# Designing a nanobody against a Kaistella carnis peroxiredoxin family protein

How can a binder cover exposed aromatic rings while accommodating the charges around them? This site on a peroxiredoxin family protein from Kaistella carnis poses that problem: its largely helical surface sets tryptophan, phenylalanine and tyrosine among lysines and aspartates.

Target sequence: MSCKIILKNAAISALIFGSSWCSACPEELLQISGLYSKWKEQGVEVVFVSLDTDAEVFKKFVDRFPFISISDYKKWESPAVKNYHIFETPTIFLLDKNRKIILRPNDAKQLDSWIDFYLIKGNQ

Starting nanobody: EVQLLESGGGLVQPGGSLRLSCAASGRISDAADMAWFRQAPGKERELVSEIYYRGGTRYADSVKGRFTISRDNSKNTLYLQMNSLKPEDTAVYYCNALYMEGGRFVNYWGQGTLVTVSS

Predicted complex (target, then binder):
Amino acid sequence: MSCKIILKNAAISALIFGSSWCSACPEELLQISGLYSKWKEQGVEVVFVSLDTDAEVFKKFVDRFPFISISDYKKWESPAVKNYHIFETPTIFLLDKNRKIILRPNDAKQLDSWIDFYLIKGNQ
Amino acid sequence: EVQLLESGGGLVQPGGSLRLSCAASGRISDAADMAWFRQAPGKERELVSEIYYRGGTRYADSVKGRFTISRDNSKNTLYLQMNSLKPEDTAVYYCNALYMEGGRFVNYWGQGTLVTVSS
Repeated sequence: MSCKIILKNAAISALIFGSSWCSACPEELLQISGLYSKWKEQGVEVVFVSLDTDAEVFKKFVDRFPFISISDYKKWESPAVKNYHIFETPTIFLLDKNRKIILRPNDAKQLDSWIDFYLIKGNQ
Repeated sequence: EVQLLESGGGLVQPGGSLRLSCAASGRISDAADMAWFRQAPGKERELVSEIYYRGGTRYADSVKGRFTISRDNSKNTLYLQMNSLKPEDTAVYYCNALYMEGGRFVNYWGQGTLVTVSS
């Protein structure tokens, strides 16, 4: 399932790049998991794109997360990583309904606040 | 276009207090985010404190418990109350505001106000 298909109906979406081997990623993804139920009710979708290269490691890592998680197991050679110019993890993008990057939050707190602002002021 | 003007900087002894103000030409209640940053000589600009659209706040660990960010929408002014000042707080302090204009997010910066903490 591609990111384009997953995000096609969302007014605003969060796209997160990370991995099981990224030391900051587990805590960040857990904080996002705690916010996801609220965001989904508001029409916000979340996709986690993993740079993991081992399918069993990936599946074990993402089993705890409620949002869609995908990996092509190509690490830095992934077309998604190249297309979004990912240099570090975690990297978070906020996307509009046309999948255009509108902001790059540094963490879950900024992501949540900027989602809230966009839904109030920018949703149209 | 929004213009931000900081004031209230100056020389203060360790343990002293200062209140910085940032006057805005645009309505601050419309900002997505407002913040104070600082830059000490030879260092990168760093976040000091942030206030979100709905009023939630964040502080750098080095200032937590000593500094308080606030805003007064009626005076269209952002504040930073700085207590228990230390020599390491010496820096130029910058006001920052994030707005959405024509569907785009835009950051505005003030020119800065110098705070010097020294005996």

Every structure here is predicted, and every effect comes from a computed assessment of the interface, not a measurement. Numbering runs sequentially along each chain, without an antibody scheme. All mutations are in the nanobody's binding loops, CDR1 to CDR3.

## Glutamate 50 to glycine

Glu50 in CDR2 hydrogen-bonds to target Gln110. Is glycine here beneficial, detrimental or neutral?

Result: Strongly detrimental, by prediction. No reliable pose emerges, plausibly because glycine has no side chain to make that bond.

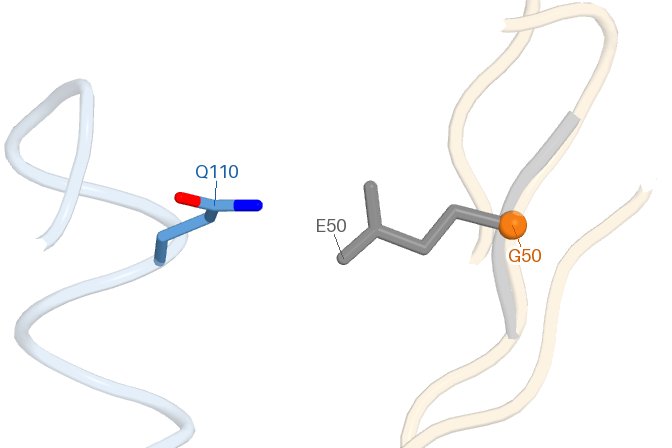
Glutamate 50 to glycine, overlaid on the earlier pose, with the old residue gray, the new orange and target Gln110 blue. Throughout, dashed lines are the polar contacts of just the one model drawn; only those that persist from model to model count as bonds in the text.

## Alanine 32 to phenylalanine, aspartate 33 to tyrosine

In CDR1, Ala32 rests against target Phe117, while Asp33 grazes target Gln110 and Trp114. Would two aromatic replacements help or hurt?

Result: They hurt predicted binding badly, leaving the placement uncertain. Either ring may crowd the helix.

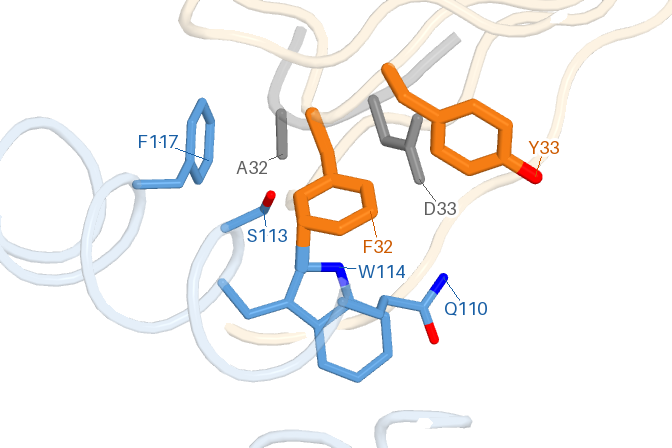
Alanine 32 to phenylalanine and aspartate 33 to tyrosine, near target Trp114 and Phe117.

## Tyrosine 53 to phenylalanine, arginine 54 to asparagine

In CDR2, Tyr53 contacts target Phe117, Ile120 and Lys121, and Arg54 forms a salt bridge with target Asp116. How do these mutations alter the interaction?

Result: The modelled interaction is diminished, with no dependable pose. Losing the salt bridge is a possible cause, though the pair does not isolate it.

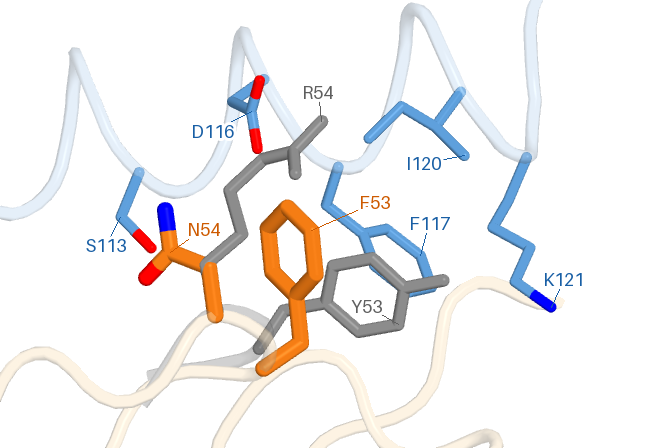
Tyrosine 53 to phenylalanine and arginine 54 to asparagine, overlaid near target Asp116 and Phe117.

## Tyrosine 52 to histidine

Tyr52 in CDR2 lies against target Ser113. Is the histidine mutant predicted to bind more strongly?

Result: No, it is predicted to bind more weakly. Its contacts are uncertain, so the reason remains open.

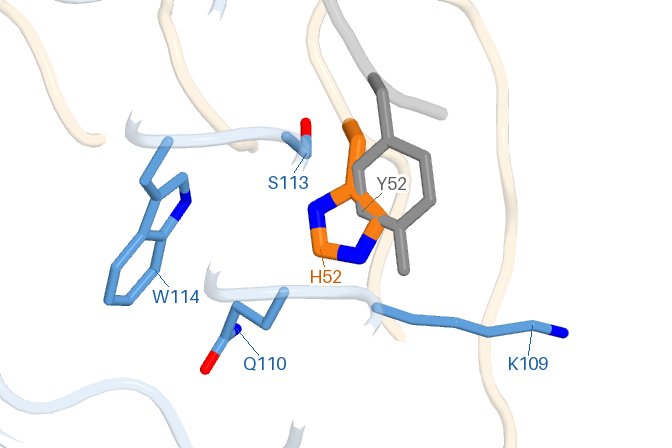
Tyrosine 52 to histidine, near target Lys109 and Ser113.

## Alanine 32 and tyrosine 53 to phenylalanine

Both binder residues touch target Phe117. True or false: making both phenylalanine changes binding very little?

Result: False; predicted binding deteriorates sharply, and no convincing arrangement appears. A ring may not fit where alanine's methyl group sits.

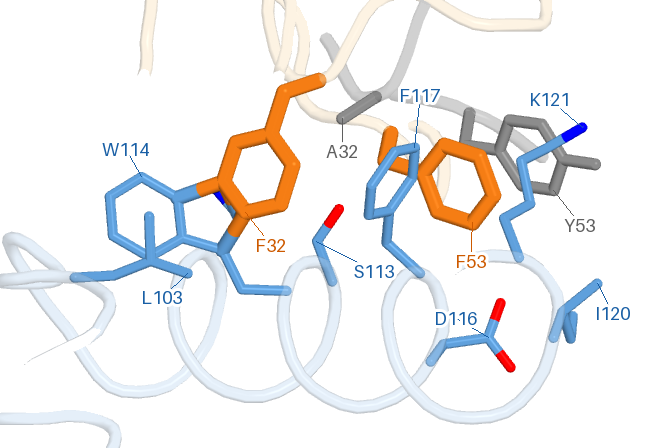
Alanine 32 and tyrosine 53 to phenylalanine, near target Phe117 and Lys121.

## Alanine 32 to arginine, tyrosine 52 to leucine

Ala32 meets target Phe117, and Tyr52 meets target Ser113. Which label fits this pair of mutations: beneficial, detrimental or neutral?

Result: Severely detrimental in the model, with no settled pose. Burying a long, charged arginine could be costly, although leucine may contribute.

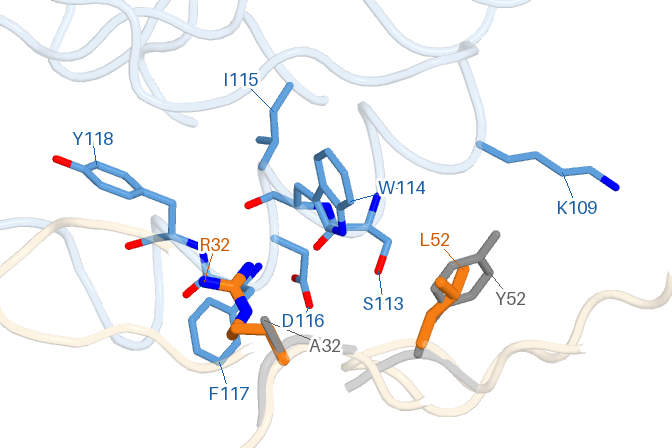
Alanine 32 to arginine and tyrosine 52 to leucine, overlaid near target Ser113 and Phe117.

## Tyrosine 52 to aspartate, arginine 58 to lysine

In CDR2, Tyr52 touches target Ser113, and Arg58 forms a salt bridge with target Asp107. Would these replacements help or hurt?

Result: Neither, really; predicted binding is comparable, and the starting nanobody remains the best design so far. Asp52 touches and hydrogen-bonds to Ser113, while Lys58 keeps the salt bridge. Binder Tyr53 gains a hydrogen bond to target Asp116 but loses its packing against target Lys121. These exchanges may balance out.

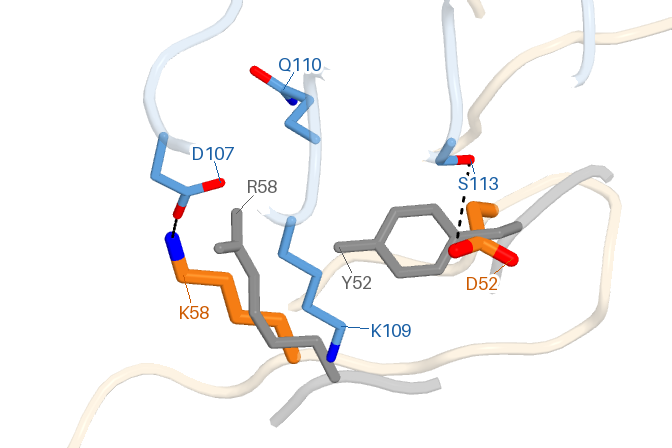
Tyrosine 52 to aspartate and arginine 58 to lysine, near target Asp107 and Ser113.

## Alanine 32 to isoleucine

Ala32 offers target Phe117 a single methyl group. How does a larger hydrocarbon alter the interaction?

Result: The computed interaction is greatly diminished, and the pose is unreliable. Isoleucine is also nonpolar, so size is the likely problem.

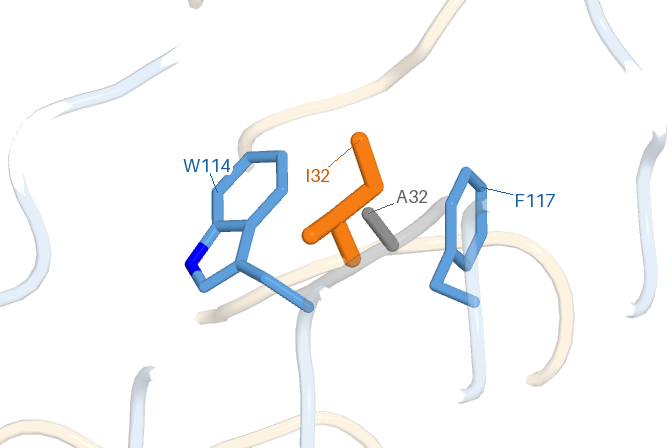
Alanine 32 to isoleucine, near target Trp114 and Phe117.

## Tyrosine 53 to phenylalanine, methionine 100 to leucine

Tyr53 touches target Phe117, Ile120 and Lys121. Met100 in CDR3 spans target Phe117, Tyr118, Lys121 and Gly122. Is this mutant expected to bind more strongly?

Result: Yes, stronger binding is predicted, and both mutations are carried forward. Phe53 retains target Phe117 and Lys121, while Leu100 retains only Phe117. The reduced contact does not explain the gain. Shedding a hydroxyl or using a less flexible side chain might help, but neither mutation can be credited alone.

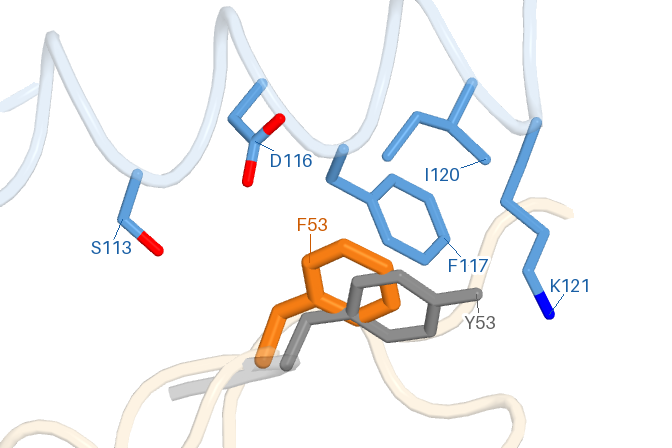
Tyrosine 53 to phenylalanine, near target Phe117, Ile120 and Lys121.

## Arginine 54 to aspartate, phenylalanine 105 to leucine

Arg54 pairs with target Asp116. Phe105 in CDR3 now nestles among target Ile102, Leu103, Phe117 and Tyr118. True or false: these mutations leave binding close to that of the best design so far?

Result: False; modelled binding falls steeply, without a trustworthy pose. Repulsion between aspartates, loss of the ring's packing, or both could be responsible.

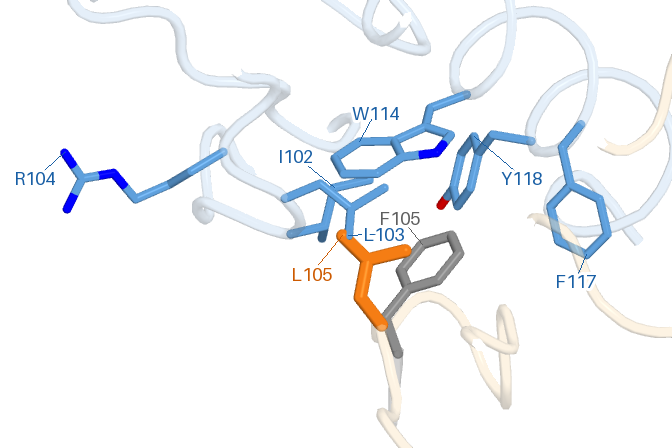
Phenylalanine 105 to leucine, overlaid near target Leu103, Phe117 and Tyr118.

## Alanine 32 to valine

Ala32 still sits against target Phe117. Is adding two carbons beneficial, detrimental or neutral?

Result: Highly detrimental to predicted binding, with no clear placement. Even valine's short branches appear too bulky here.

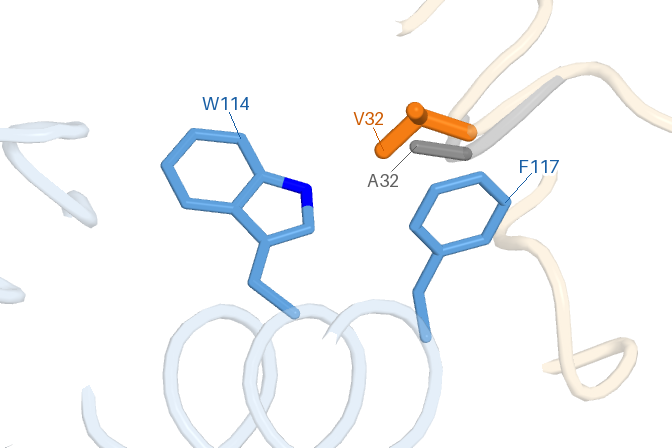
Alanine 32 to valine, near target Trp114 and Phe117.

## Aspartate 33 to asparagine

In the best design so far, Asp33 hydrogen-bonds to target Trp114. Would its neutral counterpart help or hurt?

Result: It helps predicted binding and is kept. Asn33 lies against Trp114 without the hydrogen bond. An amide probably costs less to withdraw from water than a charged carboxylate.

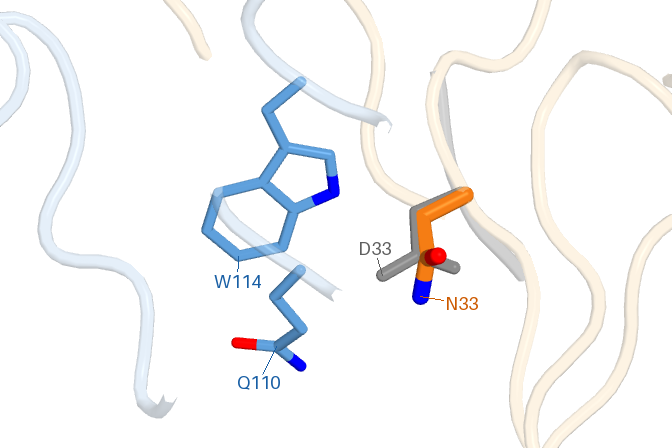
Aspartate 33 to asparagine, near target Gln110 and Trp114.

## Phenylalanine 105 to lysine

Phe105 contacts target Ile102, Leu103, Phe117 and Tyr118. What does lysine do to the interaction?

Result: The predicted interaction is much diminished, and no credible pose remains. Lysine presumably covers this oily patch poorly and brings a charge that is hard to bury.

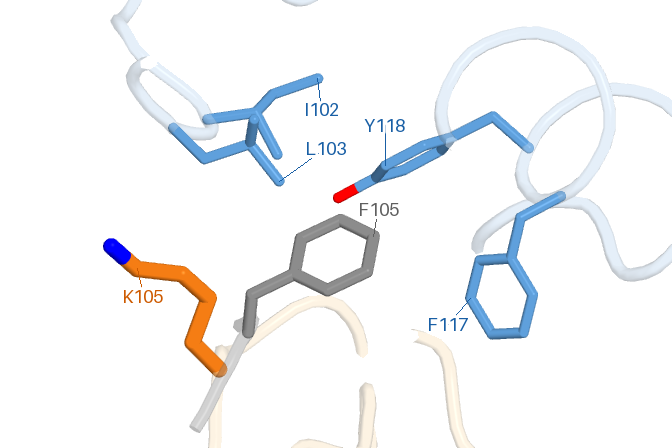
Phenylalanine 105 to lysine, near target Ile102, Leu103, Phe117 and Tyr118.

## Leucine 100 to isoleucine, phenylalanine 105 to methionine

Leu100 now touches target Phe117 and Lys121, while Phe105 covers the neighboring nonpolar patch. Is this mutant predicted to bind more strongly?

Result: No, far weaker binding is predicted, and the pose is doubtful. Both replacements are hydrophobic, suggesting that shape matters at one or both positions.

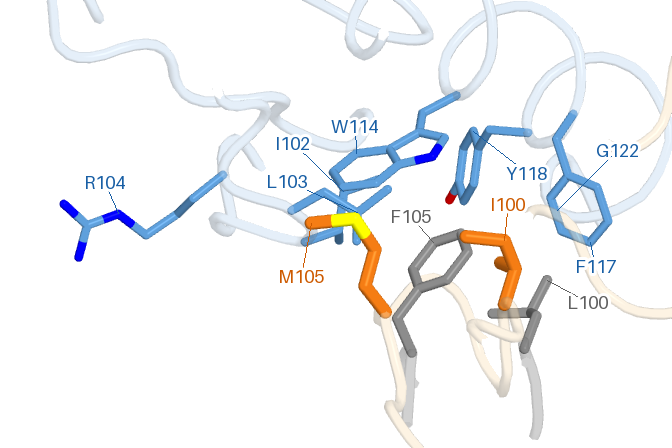
Leucine 100 to isoleucine and phenylalanine 105 to methionine, overlaid near target Phe117 and Tyr118.

## Arginine 58 to asparagine

Arg58 makes a salt bridge with target Asp107. True or false: asparagine changes binding very little?

Result: False; computed binding improves, and the mutation is retained. Asn58 only brushes Asp107, and binder Asp30 also loses its salt bridge to target Lys121. The contacts do not account for the gain, though salt bridges in general can contribute little when water competes for the charges.

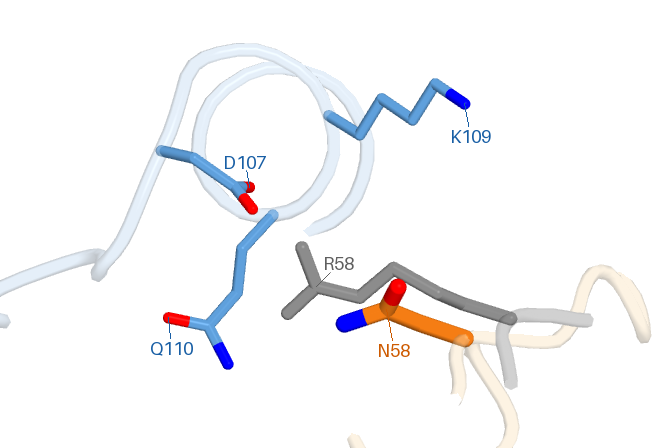
Arginine 58 to asparagine, near target Asp107 and Lys109.

## Phenylalanine 53 to asparagine

Phe53 leans on target Phe117 and Lys121. Is asparagine beneficial, detrimental or neutral?

Result: Very detrimental, according to the prediction, which cannot place the nanobody reliably. A small amide probably cannot replace the ring's broad nonpolar surface.

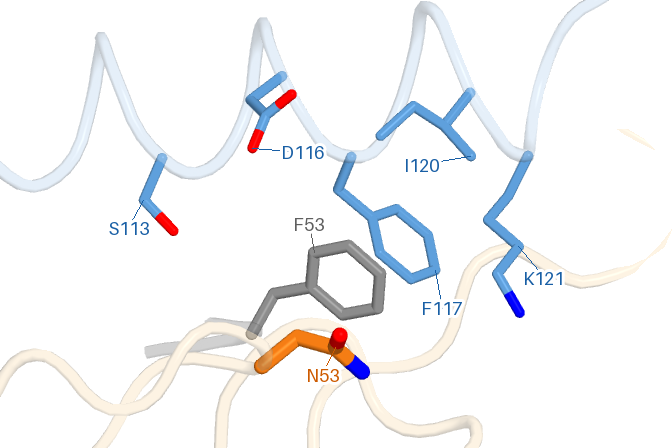
Phenylalanine 53 to asparagine, overlaid near target Phe117 and Lys121.

## What this target wants from a binder

The best design overall: EVQLLESGGGLVQPGGSLRLSCAASGRISDAANMAWFRQAPGKERELVSEIYFRGGTNYADSVKGRFTISRDNSKNTLYLQMNSLKPEDTAVYYCNALYLEGGRFVNYWGQGTLVTVSS

It carries aspartate 33 to asparagine, tyrosine 53 to phenylalanine, arginine 58 to asparagine and methionine 100 to leucine. Its interface is confidently modelled, and its predicted binding is far better than that of the starting nanobody.

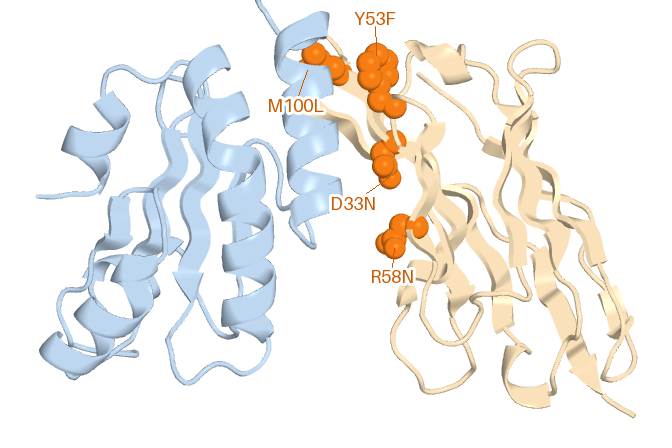
The final complex, with the target pale blue, the binder pale orange and the mutated side chains as orange spheres.

The predictions favor a closely fitted nonpolar cover over target Phe117, made from a tiny Ala32, an aromatic Phe53, Leu100 and Phe105. That last ring also reaches target Ile102, Leu103 and Tyr118. Beside this cluster, binder Leu98 and a neutral Asn33 meet target Trp114.

Among polar contacts, the predictions favor keeping Glu50 bonded to target Gln110 and probably Arg54 paired with target Asp116, though Arg54 is never mutated alone. Binder position 58 does better with asparagine than with a salt-bridging arginine. Position 52 keeps tyrosine against target Lys109 and Ser113, although aspartate is tolerated alongside Lys58.

In the binder, the predictions argue against enlarging Ala32, removing the side chain of Glu50, placing histidine at 52, or giving up the rings at 53 and 105.